Student: The target is the bacterial protein NrdH-redoxin: MTELDGRPTEVVVYSRPGCHLCEEAIDSLLALHSEGYRFQLHEIDIESDDLLLRRHLEKIPVVEVDGIVASELLFDEAGVRSRLDTVGAWPT

The starting antibody Fv is: VH: QVQLQQSGPRLVRPSQTLSLTCAISGDSSSRSGIFWSWIRQSPSRGLEWLGRTLARKPGVNDYAVSVKSRITVNPDTSRNQFTLQLNSVTPEDTALYYCARVRYSLESQQYGGFDYWGQGTLVTVSS VL: QSALTQPASVSGSPGQSITISCTGTSSDLGPDSVVNWYQQHPDKAPKVLLYEDSKRPSGVSSRFSGSKSGNTASLTISGLQAEDQADYHCSSFTSSNYWVFGGGTKLTVL

Here is the predicted structure of the unmutated complex.
């Protein structure tokens, strides 16, 4: 197991309702999950908080791996894989 | 609201390829986390999961070990359908074939059950 | 043959409770697996009764309940009714990311 301290890797997608690119990012992350990458996947609606809306609106979907941005707008599979590999969320 | 309608031949000769189509209607294909699956049922083996494809990401497939060398599941998003190809069939592949839907829930971090099923297609493999 | 073991048949009288077991190996049915239950009437496709071990979809009677302990999942049907006569299937989403099914249980209501 490459998650040495046992905590689960957290992947967060900042999104909003009706965002087609956000839906594509989520499915791309589920594809990585299906490959065996170990992480929990959360979606946060930026319309729930004015600060989130101001921070992310023009960048959604924003994908963070353990709080570090790995992708913005167009899903960057290589960037997300690199962050997952770095934190030890390797496929099983 | 989702309906799955199956089509395909009911008789296939040994060594040929079994091909089935599942047409999707309703609002299911527009959402993330949807997987389209094939499941078969026979008296000797009961229900048997064969494989799945992620609805909105073509090429993301998982297959049961028992059929992995012979199976292909292909989505066709332009026609709102998906297909099963099972190569080199034998009489052991005679079964009632179902297409079905399963969704990954971000809230629970779990797959739900197969909540929508096609009507079933009985395929006989015989000379 | 089936990865999950179910009794071939069970029976009960109207108003009684019955339990159907579903047992697998640790890899097929264990702490990290998710169990679902299906009801199948003759000549019909299966219908999901329970998912995520014990959750009921909208429209499924509270007479159906589920549990999982160790490598065994259980479906309990209370207050048996004639319409409960059907085949019952368990499935598990395994720790290896695929689904397996039980062999099925024929429930007869006498």

Where do they meet?

Tutor: Every structure and outcome here is computed, and none is measured. Numbering runs sequentially along each chain; binder residues carry VH or VL, and unprefixed residues are the target's.

The site spans a helix, from E23 to S34, and a strand, from Q40 to E43. CDR-H1 and CDR-H2 face the helix, where VH R56 forms salt bridges with E23 and D27. CDR-H3 touches I26, L30 and H33 and reaches across to the strand.

Student: What does VH K57Y do?

Tutor: Predicted binding is weaker. In CDR-H2, the lysine lies against D27 and S28 and hydrogen-bonds to S28. Tyrosine keeps D27 but leaves S28 for E24, bonding to its backbone. Losing a positive charge beside this acidic stretch may outweigh the new bond.

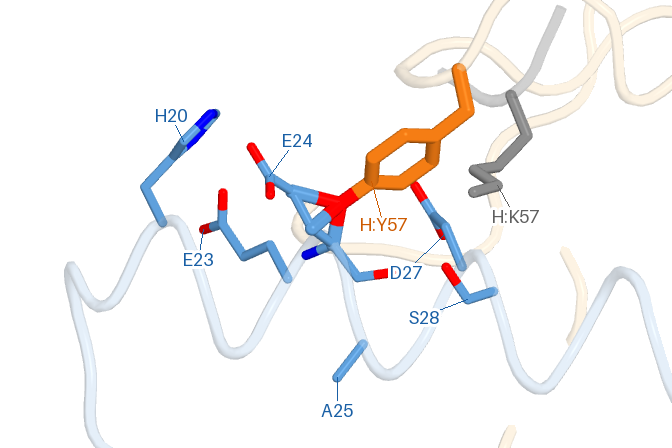
VH K57Y near E24, D27 and S28, with the old side chain gray, the new one orange and target residues blue. Each close-up shows one of several predicted models, with close polar atoms joined by dashes; some don't hold up in repeat predictions, and the text doesn't count them.

Student: And VH Q109N, in CDR-H3?

Tutor: This mutant comes out ahead in the prediction and becomes the current lead. Both amides touch Q40 and hydrogen-bond to the L41 backbone, but asparagine also rests against L41, and VH L106 now reaches E43. The shorter side chain probably draws the loop closer to the strand.

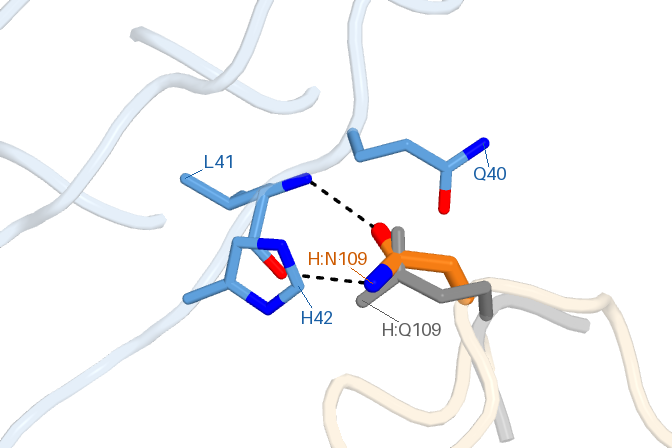
VH Q109N beside Q40, L41 and H42.

Student: What about VH L106F, in the same loop?

Tutor: It falls behind in the prediction. Phenylalanine keeps leucine's contacts with I26 and L41 but loses E43. VH Y104 also leaves H33, and VH N109 loses Q40 and its backbone bond to L41, which suggests that the ring crowds the loop away.

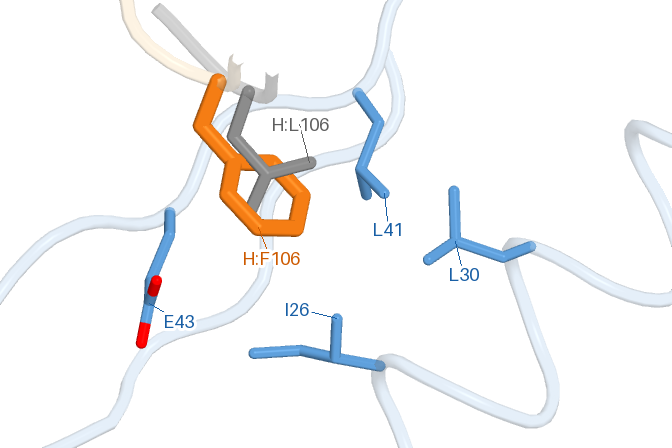
VH L106F among I26, L30, L41 and E43.

Student: How does VH R52A fare?

Tutor: Predicted binding is far weaker. This CDR-H2 arginine only grazes S34, and alanine has no lasting contact. VH L106 loses E43, while other residues gain contacts with L30, H33 and S34. That hardly explains so large a drop; perhaps arginine supports the shape of the loops.

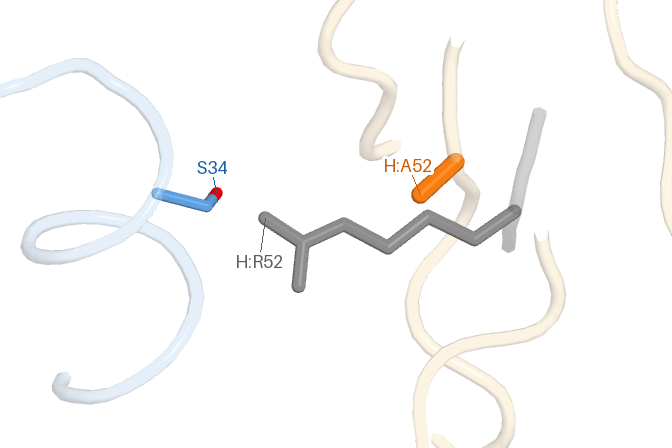
VH R52A beside S34.

Student: What if VH K57Y is made on the current lead?

Tutor: It comes out far behind in the prediction. Lysine holds D27 and S28 as before, whereas the tyrosine cannot be placed reliably, so there are no new contacts to interpret.

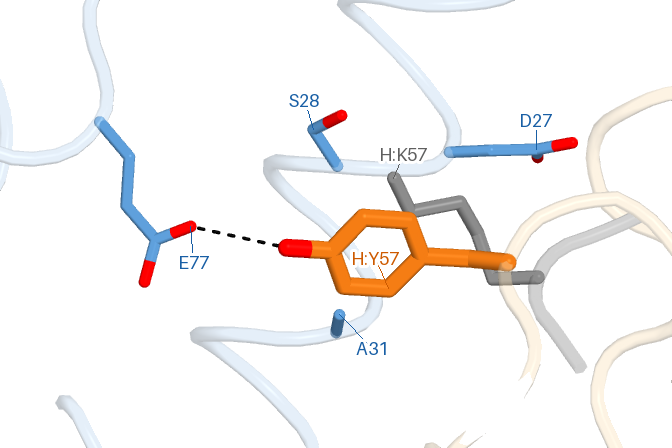
VH K57Y with D27, S28, A31 and E77.

Student: And VH S105D?

Tutor: The prediction is about level, so serine stays. Although the position is in CDR-H3, neither side chain steadily touches the target, and the added charge seems to matter little.

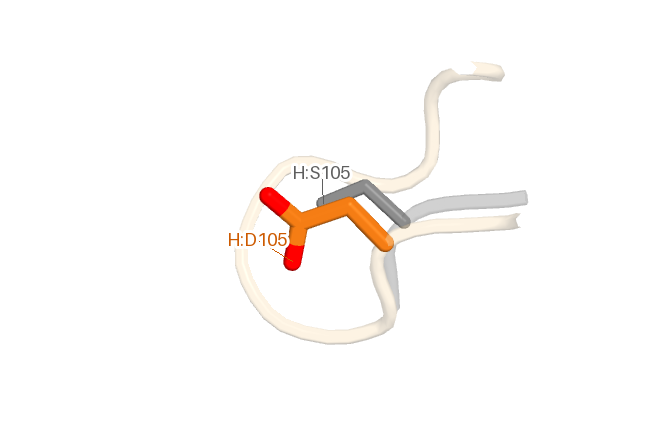
VH S105D, with no target residue close enough to draw.

Student: What happens with VH Y111Q?

Tutor: Predicted binding weakens. This CDR-H3 tyrosine brushes H33, and glutamine makes no stable contact. The ring may help through that light touch or by bracing its own loop.

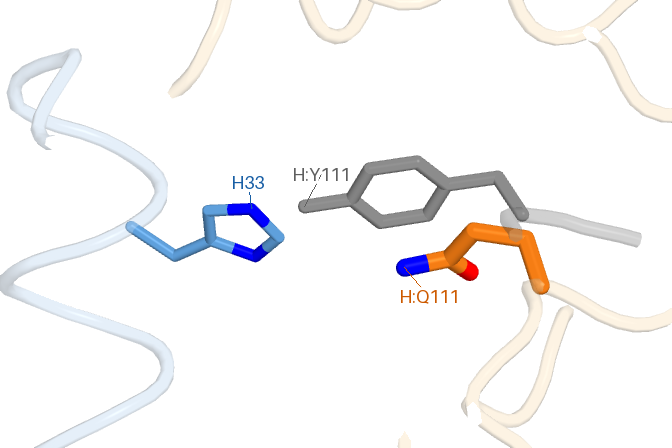
VH Y111Q beside H33.

Student: How about VH K57Q?

Tutor: The mutant comes out behind in the prediction. Glutamine still touches D27 and hydrogen-bonds to S28, though it fits less closely against S28. Both glutamine and tyrosine are neutral, so the likely common loss is lysine's charge near the acidic helix.

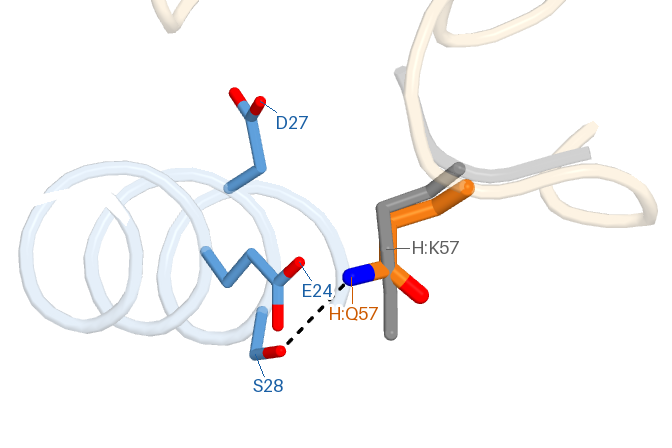
VH K57Q near E24, D27 and S28.

Student: What does VH Y104F do?

Tutor: Predicted binding is stronger, and the change joins the current lead. Either ring lies against L30 and H33, so shedding the hydroxyl may suit a partly nonpolar patch where a polar group is costly to bury. The interface also shifts: VH F35 and VH R52 settle against S34, with the arginine bonding to its backbone, while VH L106 lets go of I26 and E43.

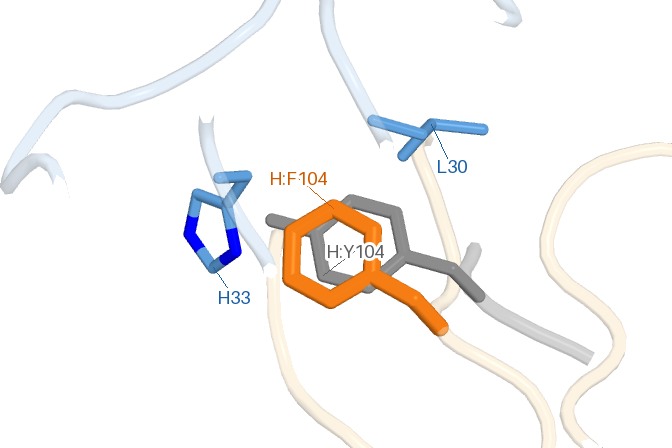
VH Y104F beside L30 and H33.

Student: And VH L106S?

Tutor: It lands far behind in the prediction. Serine trades leucine's nonpolar contact with L41 for a hydrogen bond to E43. VH S32 gains bonds to E23, while VH F35 and VH R52 lose S34. The polar gains apparently cannot make up for leaving L41.

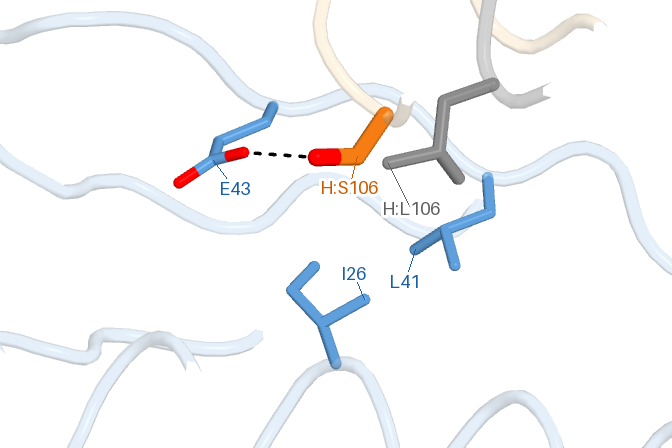
VH L106S near I26, L41 and E43.

Student: What about VH L106T?

Tutor: Predicted binding is about unchanged, and leucine stays. Threonine bonds to E43 and brings the same shifts elsewhere as serine, but it keeps L41 and also touches I26 and H42. Its extra methyl group probably makes the difference. With phenylalanine seemingly too large and serine too small, the position appears to suit a modest, branched side chain.

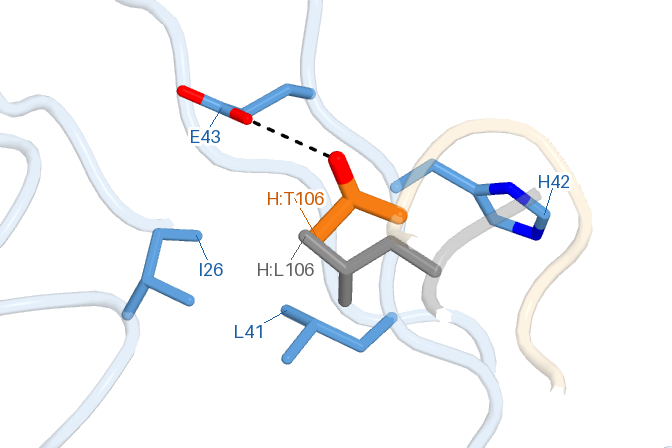
VH L106T among I26, L41, H42 and E43.

Student: How does VH L54W turn out?

Tutor: Predicted binding is much weaker. This CDR-H2 leucine sits against L30 and A31. Tryptophan adds D27, and hydrogen bonds appear from VH S32 to D27 and from VH K57 to S28, but VH F35 and VH R52 lose S34. The bulky ring may tilt the binder on the helix, so touching more need not mean fitting better.

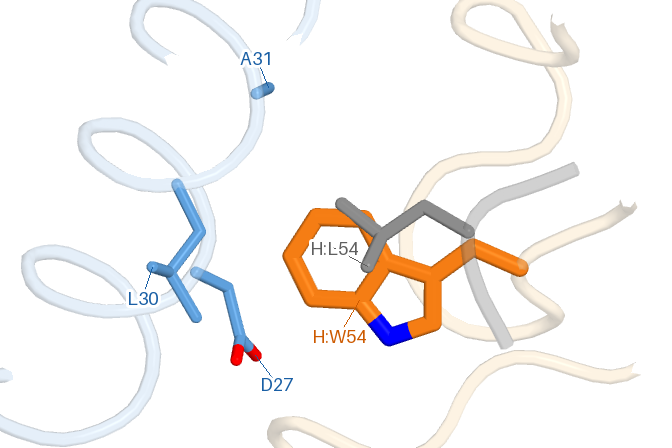
VH L54W near D27, L30 and A31.

Student: And VL S95A, in CDR-L3?

Tutor: It comes out roughly even in the prediction and is not kept. Serine only skims R38 and T92, and alanine has no steady contact, so little seems to be at stake.

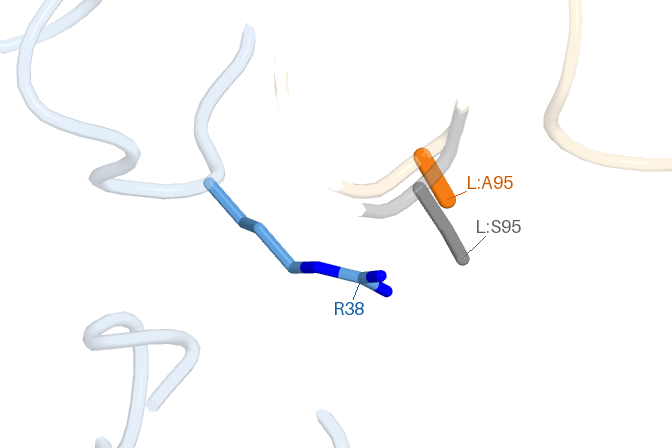
VL S95A near R38.

Student: What about VH S32P + VH W36L + VH V102S + VL D53N?

Tutor: The combination comes out ahead in the prediction and becomes the current lead. In CDR-H1, VH S32 only grazes D27 and L30, whereas proline nestles against E23 and I26. The other three positions have no steady target contact before or after.

The VH G33 backbone now bonds to D27, VH L54 reaches D27, and VH F35 moves from S34 to L30, while VH R52 loses its close fit and backbone bond with S34. Proline might stiffen the loop in a useful shape, but no single change can be given the credit.

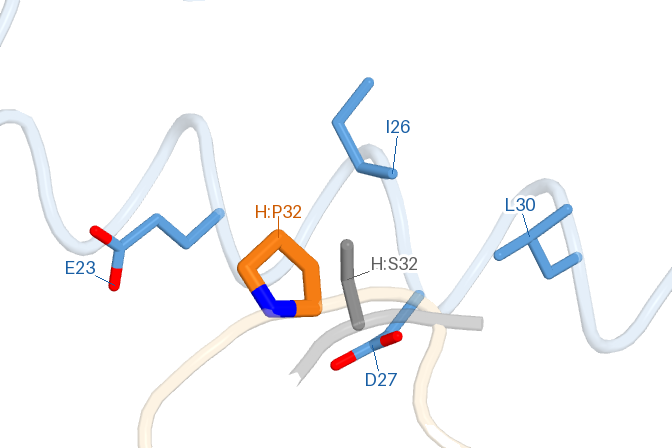
VH S32P with E23, I26, D27 and L30.

Student: And VH F35W + VH N109D + VH Y111L + VL D32G?

Tutor: Predicted binding is far weaker. VH W35 touches S34 in place of L30. VH D109 keeps Q40 but loses L41 and the backbone bond, and VH L111 gives up the contact and hydrogen bond that tyrosine now makes with H33. Neither residue at VL 32 engages the target.

VH R56 and VH K57 move against D27, but VH G33 and VH L54 lose it, and VH D62 loses its bond to S34. Aspartate lacks asparagine's hydrogen-bond donor, which could loosen the grip on the strand, though the four effects cannot be separated.

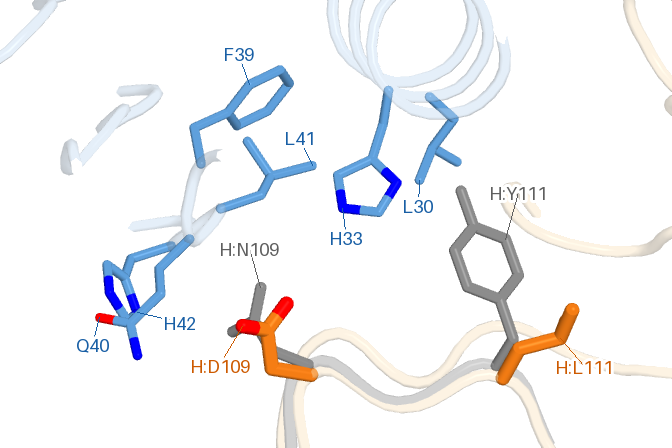
VH N109D + VH Y111L near H33, F39, Q40 and L41.

Student: What does VH R56F do?

Tutor: The prediction barely moves, and arginine stays. Its salt bridges with E23 and D27 vanish, and phenylalanine merely brushes D27. Those bridges may add little overall, since charged groups must give up water to pair.

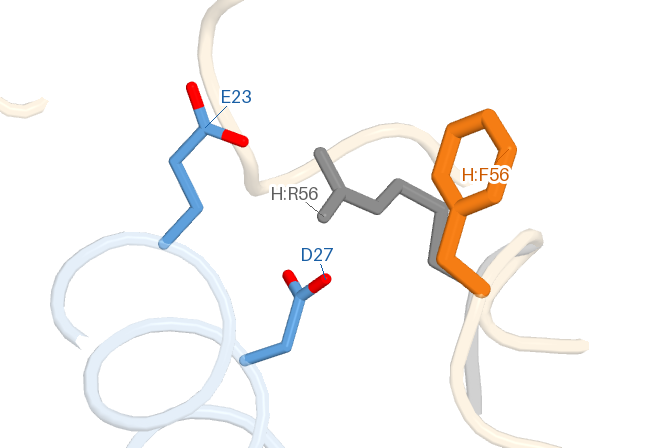
VH R56F beside E23 and D27.

Student: And VL L29I?

Tutor: Predicted binding stays about the same, so the change is dropped. Neither of these similar side chains in CDR-L1 has a lasting contact with the target.

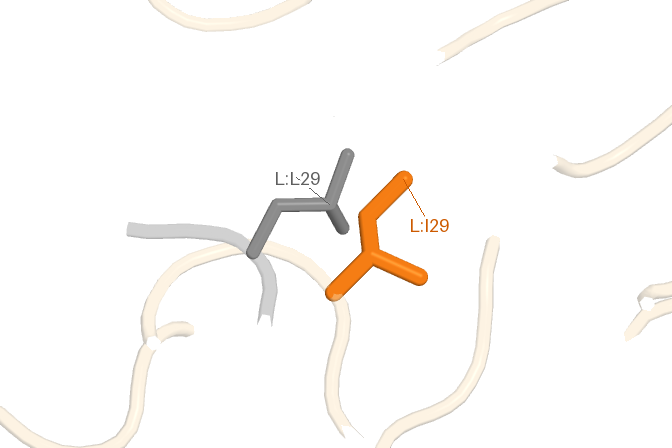
VL L29I, with no target residue close enough to draw.

Student: Which design is best overall?

Tutor: The one carrying VH S32P + VH W36L + VH V102S + VH Y104F + VH Q109N + VL D53N. It comes out far ahead of the start in the prediction, with a confidently modelled interface: VH: QVQLQQSGPRLVRPSQTLSLTCAISGDSSSRPGIFLSWIRQSPSRGLEWLGRTLARKPGVNDYAVSVKSRITVNPDTSRNQFTLQLNSVTPEDTALYYCARSRFSLESNQYGGFDYWGQGTLVTVSS VL: QSALTQPASVSGSPGQSITISCTGTSSDLGPDSVVNWYQQHPDKAPKVLLYENSKRPSGVSSRFSGSKSGNTASLTISGLQAEDQADYHCSSFTSSNYWVFGGGTKLTVL

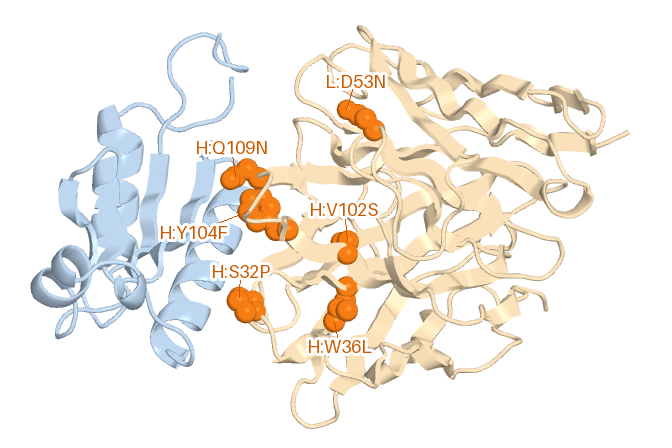
The final complex, with the target pale blue, the binder pale orange and side chains that differ from the start as orange spheres.

Student: So what does this target want from a binder?

Tutor: Along the strand, the predictions favor a short amide at VH 109, bonding to the L41 backbone, and leucine or threonine at VH 106, covering L41. Around L30 and H33 they favor aromatic rings: phenylalanine at VH 104 and tyrosine at VH 111. On the helix they favor positively charged lysine at VH 57, leucine at VH 54 and arginine at VH 52, near S34. Proline at VH 32 fits against E23 and I26, though its support comes only from a combination, while VH 56 tolerates phenylalanine despite losing its salt bridges.

They argue against bulky rings at VH 54 or VH 106, serine at VH 106, neutral replacements at VH 57, removing the ring at VH 111 and trimming VH R52 to alanine.